Mutating a minibinder against a Streptococcus dehydrogenase

The target is a dehydrogenase from Streptococcus.

Target sequence, possibly a single domain of the protein: MRRLLSTMIKCNQDLPKNSLVVDMTLEKAAQLYENQVLTDTQHFRKIRLSESGLTLEVRFLKKQPVQWLSESTNSNQLEEKANKFLANDDQTINISQAAFAQFLEDTGDQNPIHREAPYVLPGAFLLEQVSDRLAIDYRRLHLRFYAPAVLDRTIQLMVKGRAIGLFQAGKLVAKGDYDHDGYLYCCRP

Starting minibinder sequence: FFDVDINKLKASEEERKRFKKLRKGYDILNKEPSADEVEFEGELLSYDQFMELFVSLLEEVLANQ

Backbone model:
């Protein structure tokens, strides 16, 4: 996974500083693709790439004003509260500063929003954290990001059926789903 | 990222009307995290096509603060 994420970052270093990941889809045993820009608009870029039996689709927001990050506390209109995920599986993700620093080093991510206070966590880092904590061997994992998460606070991972929610301090950070239907069932270790 | 209260910002009447229409489409598009299309003004738009309209309006409004 980290090599795929490193390639994602290296191939998109032409994006403006402070760009963000808006959503990600990771698929195992997928058709392999060359690195490809699927869309490229004034504010968004969508890419697709494959490595080692993994295919990743990523959508970037090219530029964001600082007020979009600061105004995430104003998210009560996007009413995605933790109580809507009255989940049968609730985990606390404690972010190790050393693990975060290692992620940035391994991927080569030099976006200043990850290196300056309040240390916004990369969407790719959160995807990896979710992937590592799913109890089921999934075929497809999708996350869409709605608000930044920061280093100094724990993250709540909530799972209800196939639905995924990430929360930090009661704020919806990401929502997604996973799919374990298909060929990967027969290949579980 | 996009949960902005337009009533707290300086905006023209035309910008407020446009925001209300775009906000409805945004809410539909983001009801399901995997949604990648939305019907807007009689056309089926991709996430990127629709969000470009919404983000462009937000960028214009925020630049005038």

All structures and binding outcomes here are computed predictions, and only experiments could confirm them.

1. Predicted engagement of the target intensifies with the E52D variant. In the starting design, E52 on the binder's second helix lies against target T41, Q42 and H43, hydrogen bonding to T41 and to both the side chain and backbone of H43. Aspartate keeps the charge but is one carbon shorter. It holds on to target T41 and the H43 backbone, adds a bond to the Q42 backbone, and gives up its bond to the histidine ring. That ring now bonds to binder S56 and loses its bond to binder E59, while binder K31 loses a backbone bond to target K175. The gain may come from this rearrangement as a whole more than from any single bond. E52D is carried forward.

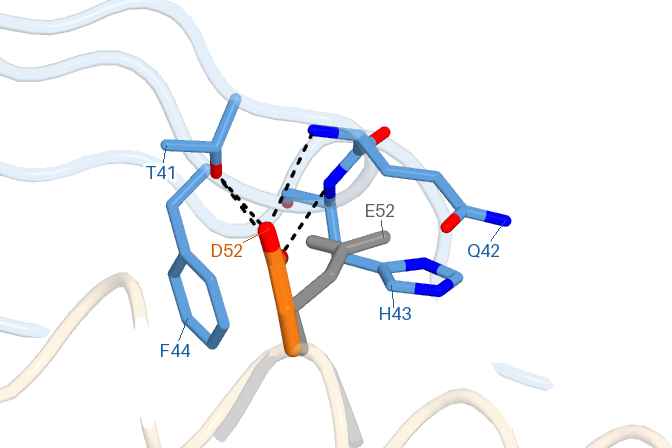
E52D beside target T41, Q42, H43 and F44, with the old side chain in gray, the new one in orange and target residues in blue. Each close-up shows one of several predicted models, with close polar atoms joined by dashes; the discussion ignores those that don't recur across predictions.

2. The E32L and D48A variant's predicted affinity is far lower than that of the best design so far. Binder E32, in a loop, only grazes target R144, whereas D48 on the second helix forms a salt bridge with target R59. The variant cannot be placed reliably on the target, so its contacts are unknown. Losing the salt bridge is a plausible cause, but the two mutations cannot be separated, and neither is kept.

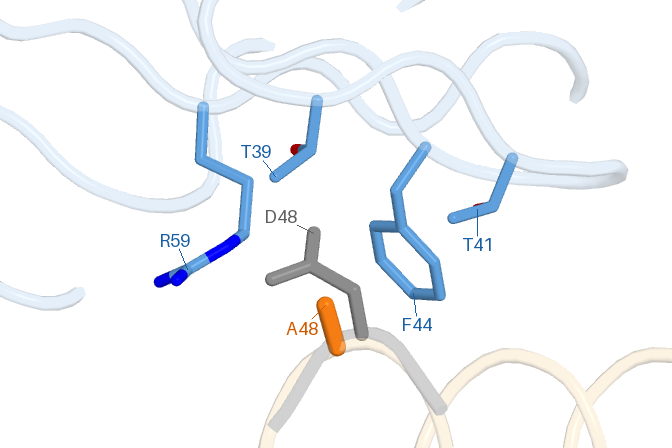
D48A, with the variant overlaid on the earlier design's pose, near target T39, T41, F44 and R59.

3. With F1V and D48E on the binder, computed affinity increases relative to the best design so far. At the binder's N-terminus, F1 nestles against target L20, V22 and F145 through P148, with a backbone hydrogen bond to Y146. Valine gives up nearly all of this and just brushes Y146. Meanwhile, the longer glutamate at binder position 48 keeps the salt bridge to target R59 and also reaches T39, T41 and F44. Binder Y47 gains contact with target V22, and binder K31 recovers its bond to target K175, although other polar contacts disappear, including the salt bridge from binder D36 to target K46. The added reach of glutamate may outweigh these losses, but this pair does not isolate it. Both mutations are carried forward.

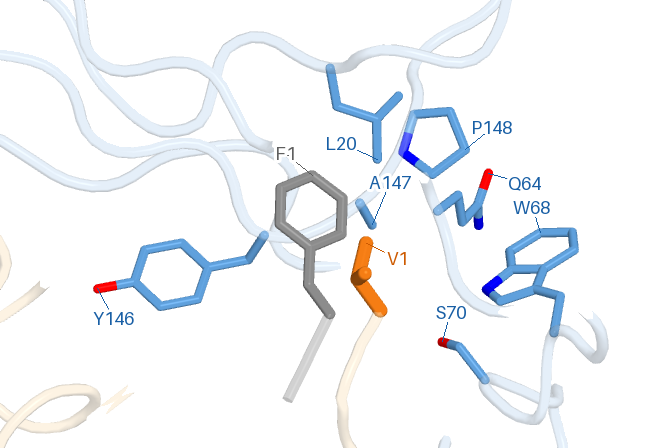
F1V among target L20, Q64, W68, S70, Y146, A147 and P148.

4. V1F together with E60K leaves predicted binding about unchanged. The restored phenylalanine settles against target L20, W68 and F145 through P148 and remakes the backbone bond to Y146, while binder K31 loses its bond to target K175. Position 60, on the binder's second helix, makes no lasting contact as either glutamate or lysine. The aromatic contact at the terminus looks substantial but seems to add little, which points tentatively to D48E as the source of the previous gain. Neither mutation is kept.

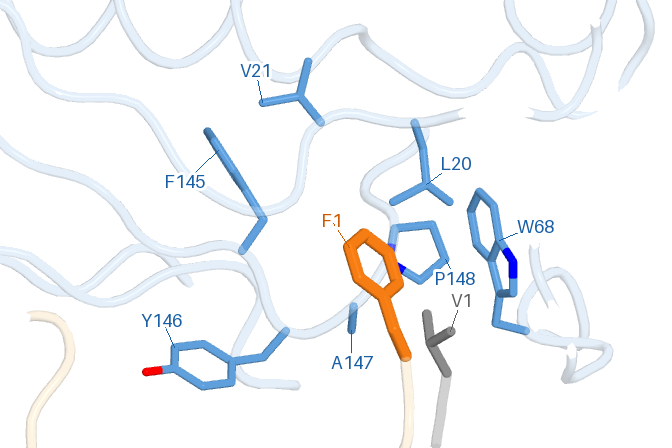
V1F among target L20, V21, W68 and F145 through P148.

5. In this model, E59Q with L62Y appears to leave the binder much worse at binding the target. Both sit toward the end of the second helix, where E59 skims target H43 and L62 rests on target Q67. No dependable bound arrangement emerges for the variant. Glutamine is close to glutamate in size, whereas tyrosine brings a bulky, rigid ring, so a poor fit at position 62 is the likelier explanation. Both mutations are dropped.

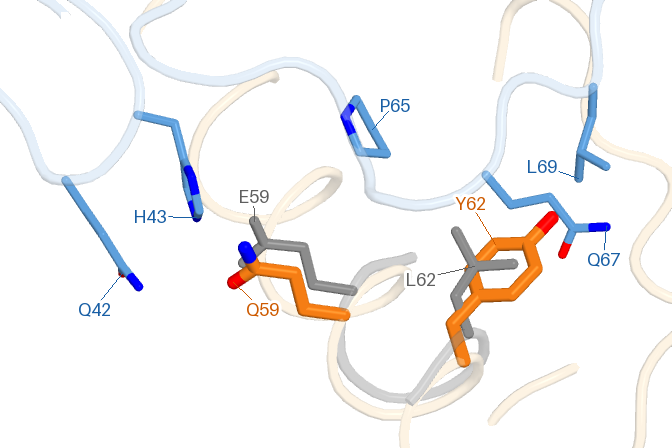
L62Y and E59Q, with the variant overlaid on the earlier design's pose, near target Q42, H43, P65, Q67 and L69.

6. Here K31A is examined, and predicted binding is essentially unaffected by it. K31, on the binder's first helix, hydrogen bonds to target K175 through its backbone. Alanine retains only a faint contact there, while binder L62 picks up target W68. The lysine side chain seems dispensable, and the lost bond is either minor or offset by the new packing. The best design so far keeps K31.

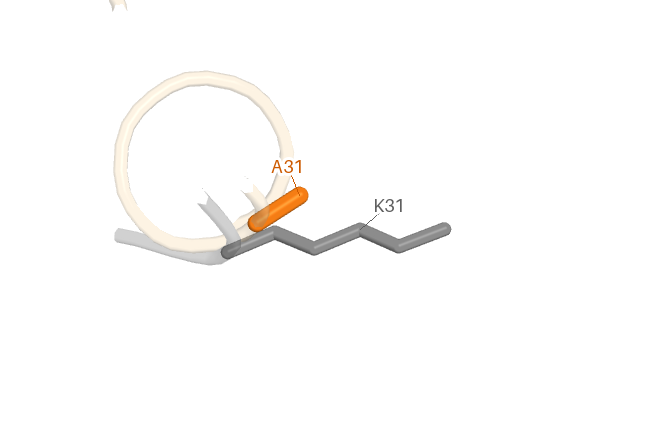
K31A, with no target residue close enough to be drawn.

7. Modelled engagement of the target stays about the same with the S56D and E59Q variant. On the binder's second helix, S56 hydrogen bonds to target H43, and aspartate, another short polar residue, preserves that bond. Binder Q59 remains peripheral, lightly touching target H43 and P65. New contacts appear elsewhere, including binder F2 with target F44 and a salt bridge from binder D36 to target K46, but they bring no clear benefit. Neither mutation is carried forward.

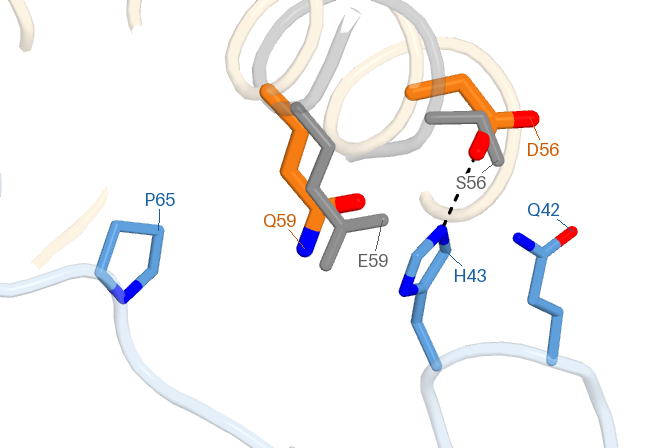
S56D and E59Q beside target Q42, H43 and P65.

8. The S56D and L62Y variant's expected affinity, compared with that of the best design so far, is much lower. The original residues contact target H43 and Q67, respectively, but the variant's placement is too uncertain to show what replaces those contacts. Comparison helps here: S56D is tolerated in variant 7, while both variants containing L62Y fare badly. Tyrosine is therefore the probable cause, although it is not tested alone. Both mutations are set aside.

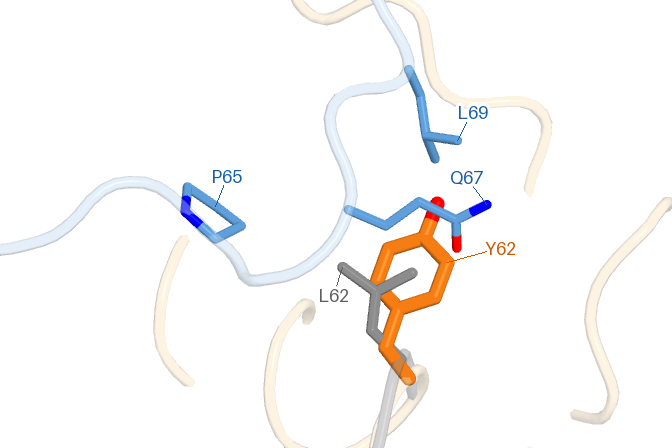
L62Y, with the variant overlaid on the earlier design's pose, near target P65, Q67 and L69.

9. With L29A and L62F on the binder, predicted affinity falls sharply relative to the best design so far. L29, on the first helix, makes a backbone hydrogen bond to target R144, whereas alanine has no stable contact. Binder D36 also loses its salt bridge to that arginine, and binder Y47 leaves target V22. At binder position 62, phenylalanine keeps target Q67 and adds W68 and E71, so wider local contact does not ensure a better design. Alanine may loosen the structure that faces target R144, or the aromatic ring may pull the binder out of register. Neither mutation is kept.

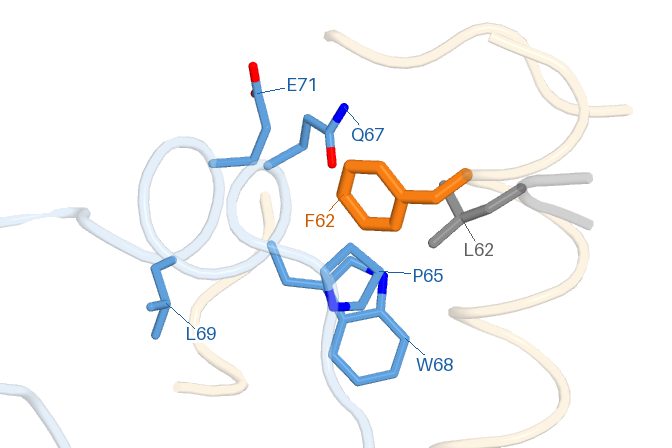
L62F among target P65, Q67, W68, L69 and E71.

10. D52E leaves computed binding to the target roughly unchanged. Like aspartate, the restored glutamate bonds to target T41 and the H43 backbone, and it adds bonds to the Q42 backbone and the H43 ring. That histidine in turn trades binder S56 for binder E59. Reversing the first improvement thus costs little, perhaps because the benefit of aspartate depends on the rest of the binder, which now includes V1 and E48. The best design so far retains D52.

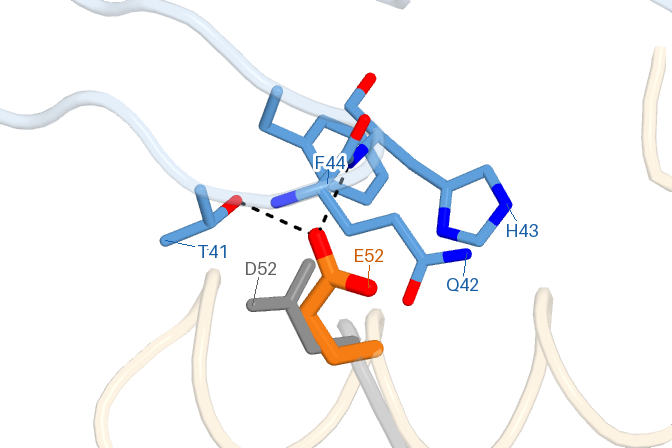
D52E beside target T41, Q42, H43 and F44.

11. In this model, S56A appears to leave the binder far worse at binding the target. Alanine lacks the hydroxyl through which serine bonds to target H43. The position loses steady contact with the target, and the binder adopts a different pose. Since only that hydroxyl is removed, the result suggests that this small polar contact helps hold the second helix in place. S56 stays.

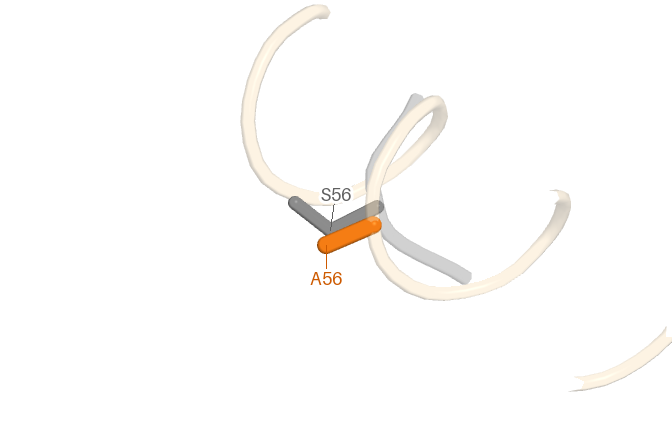
S56A, with the old binder overlaid on the new pose and no target residue close enough to be drawn.

12. Here D36Y is examined, and predicted binding is greatly diminished by it. D36, in the loop between the binder's helices, forms salt bridges with target R59 and R144, though it also sits near the like-charged target D23. Tyrosine makes no lasting contact, and the binder shifts. Pairing with the arginines apparently matters more than relieving the nearby repulsion, and the ring's bulk may add to the cost. D36 is retained.

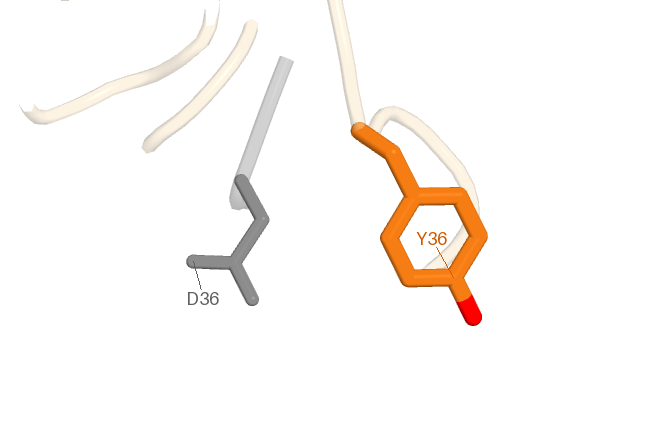
D36Y, with the old binder overlaid on the new pose and no target residue near enough to be drawn.

13. Predicted engagement of the target wanes steeply with the S56E variant. The serine's hydrogen bond to target H43 is gone, glutamate finds no stable partner, and the binder sits differently. Aspartate carries the same charge and keeps the bond in variant 7, so length is a likelier problem than charge. Taken with S56A, this suggests that the position needs a side chain that is both short and able to hydrogen bond. The mutation is dropped.

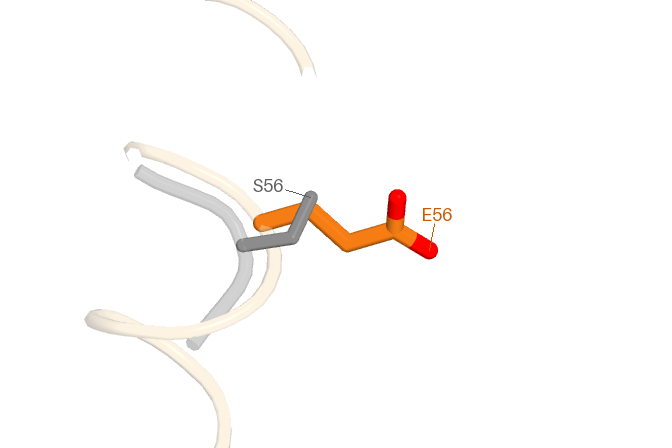
S56E, with the old binder overlaid on the new pose and no target residue close enough to appear.

14. The E59Q variant's computed affinity is about the same as that of the best design so far. Binder E59 only grazes target H43, and glutamine makes similarly faint contact with target H43 and K63. The charge seems unimportant here. This single mutation also strengthens the case that L62Y drives the loss in variant 5. E59 remains.

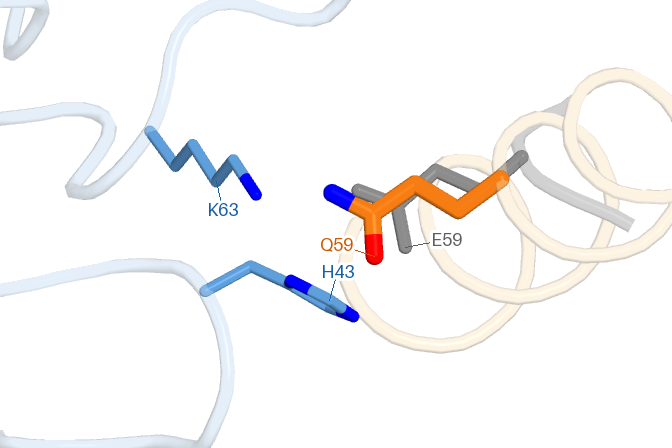
E59Q beside target H43 and K63.

15. With P33M and S56Y on the binder, predicted affinity drops far below that of the best design so far. P33, in the binder's connecting loop, lies against target K175 and G176 while its backbone hydrogen bonds to target H142 and R144. The variant has no trustworthy bound structure. Methionine may relax a loop that proline holds in shape, and tyrosine may be too large to replace serine beside target H43. Either could explain the loss, and neither is kept.

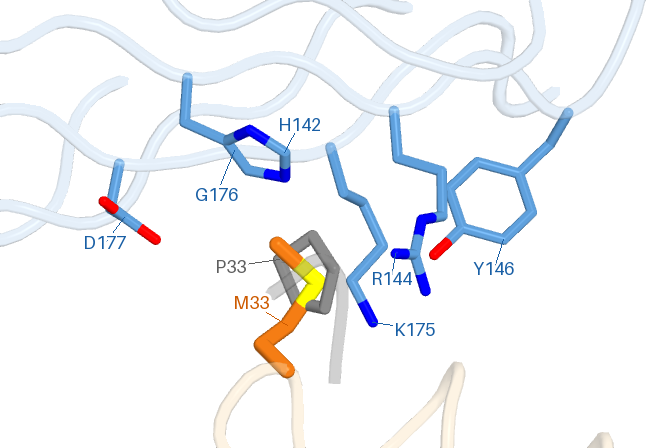
P33M, with the variant overlaid on the earlier design's pose, near target H142, R144, Y146, K175, G176 and D177.

16. L29F combined with S56A greatly weakens predicted binding to the target. The original binder residues bond to target R144 and H43, respectively, and the variant cannot be positioned with any certainty. S56A causes a large loss on its own, so this result says little about phenylalanine at position 29. Both mutations are discarded.

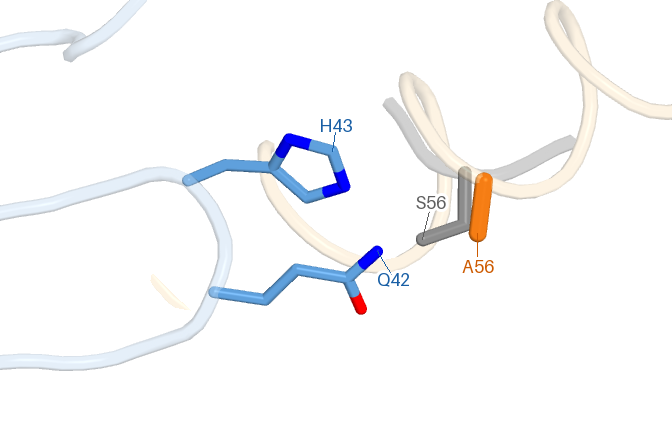
S56A, with the variant overlaid on the earlier design's pose, near target Q42 and H43.

The best design overall is variant 3, which carries F1V, D48E and E52D. It is predicted to bind better than the starting design, and its interface is modelled with confidence.

Final sequence: VFDVDINKLKASEEERKRFKKLRKGYDILNKEPSADEVEFEGELLSYEQFMDLFVSLLEEVLANQ

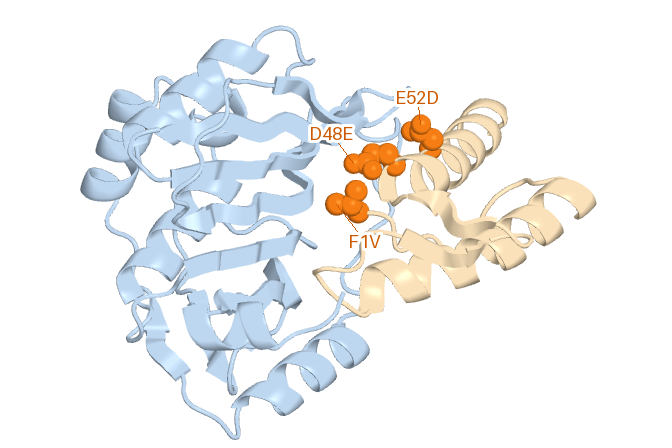
The whole final complex, with the target in pale blue, the binder in pale orange and the side chains changed by F1V, D48E and E52D as orange spheres.

For this target, the predictions favor acidic binder side chains facing its arginines: D36 paired with target R59 and R144, and E48 paired with target R59 while reaching T39, T41 and F44. Along target T41 to H43, they favor an acid at binder position 52, where either length serves in the final design, and a short hydrogen-bonding residue at 56, serine or apparently aspartate. Binder Y47, M51 and V55 cover target F44 with largely nonpolar side chains, and the backbones of binder L29, P33 and A35 hold target R144, although no variant tests these residues individually.

Binder positions 1, 31, 59 and 60 appear to tolerate the substitutions tried. The predictions disfavor replacing the acid at 36 with tyrosine, and either stripping the hydroxyl from 56 or lengthening that residue to glutamate. On the less direct evidence of paired mutations, they also favor keeping proline at 33, an acid at 48, and leucine over an aromatic ring at 62.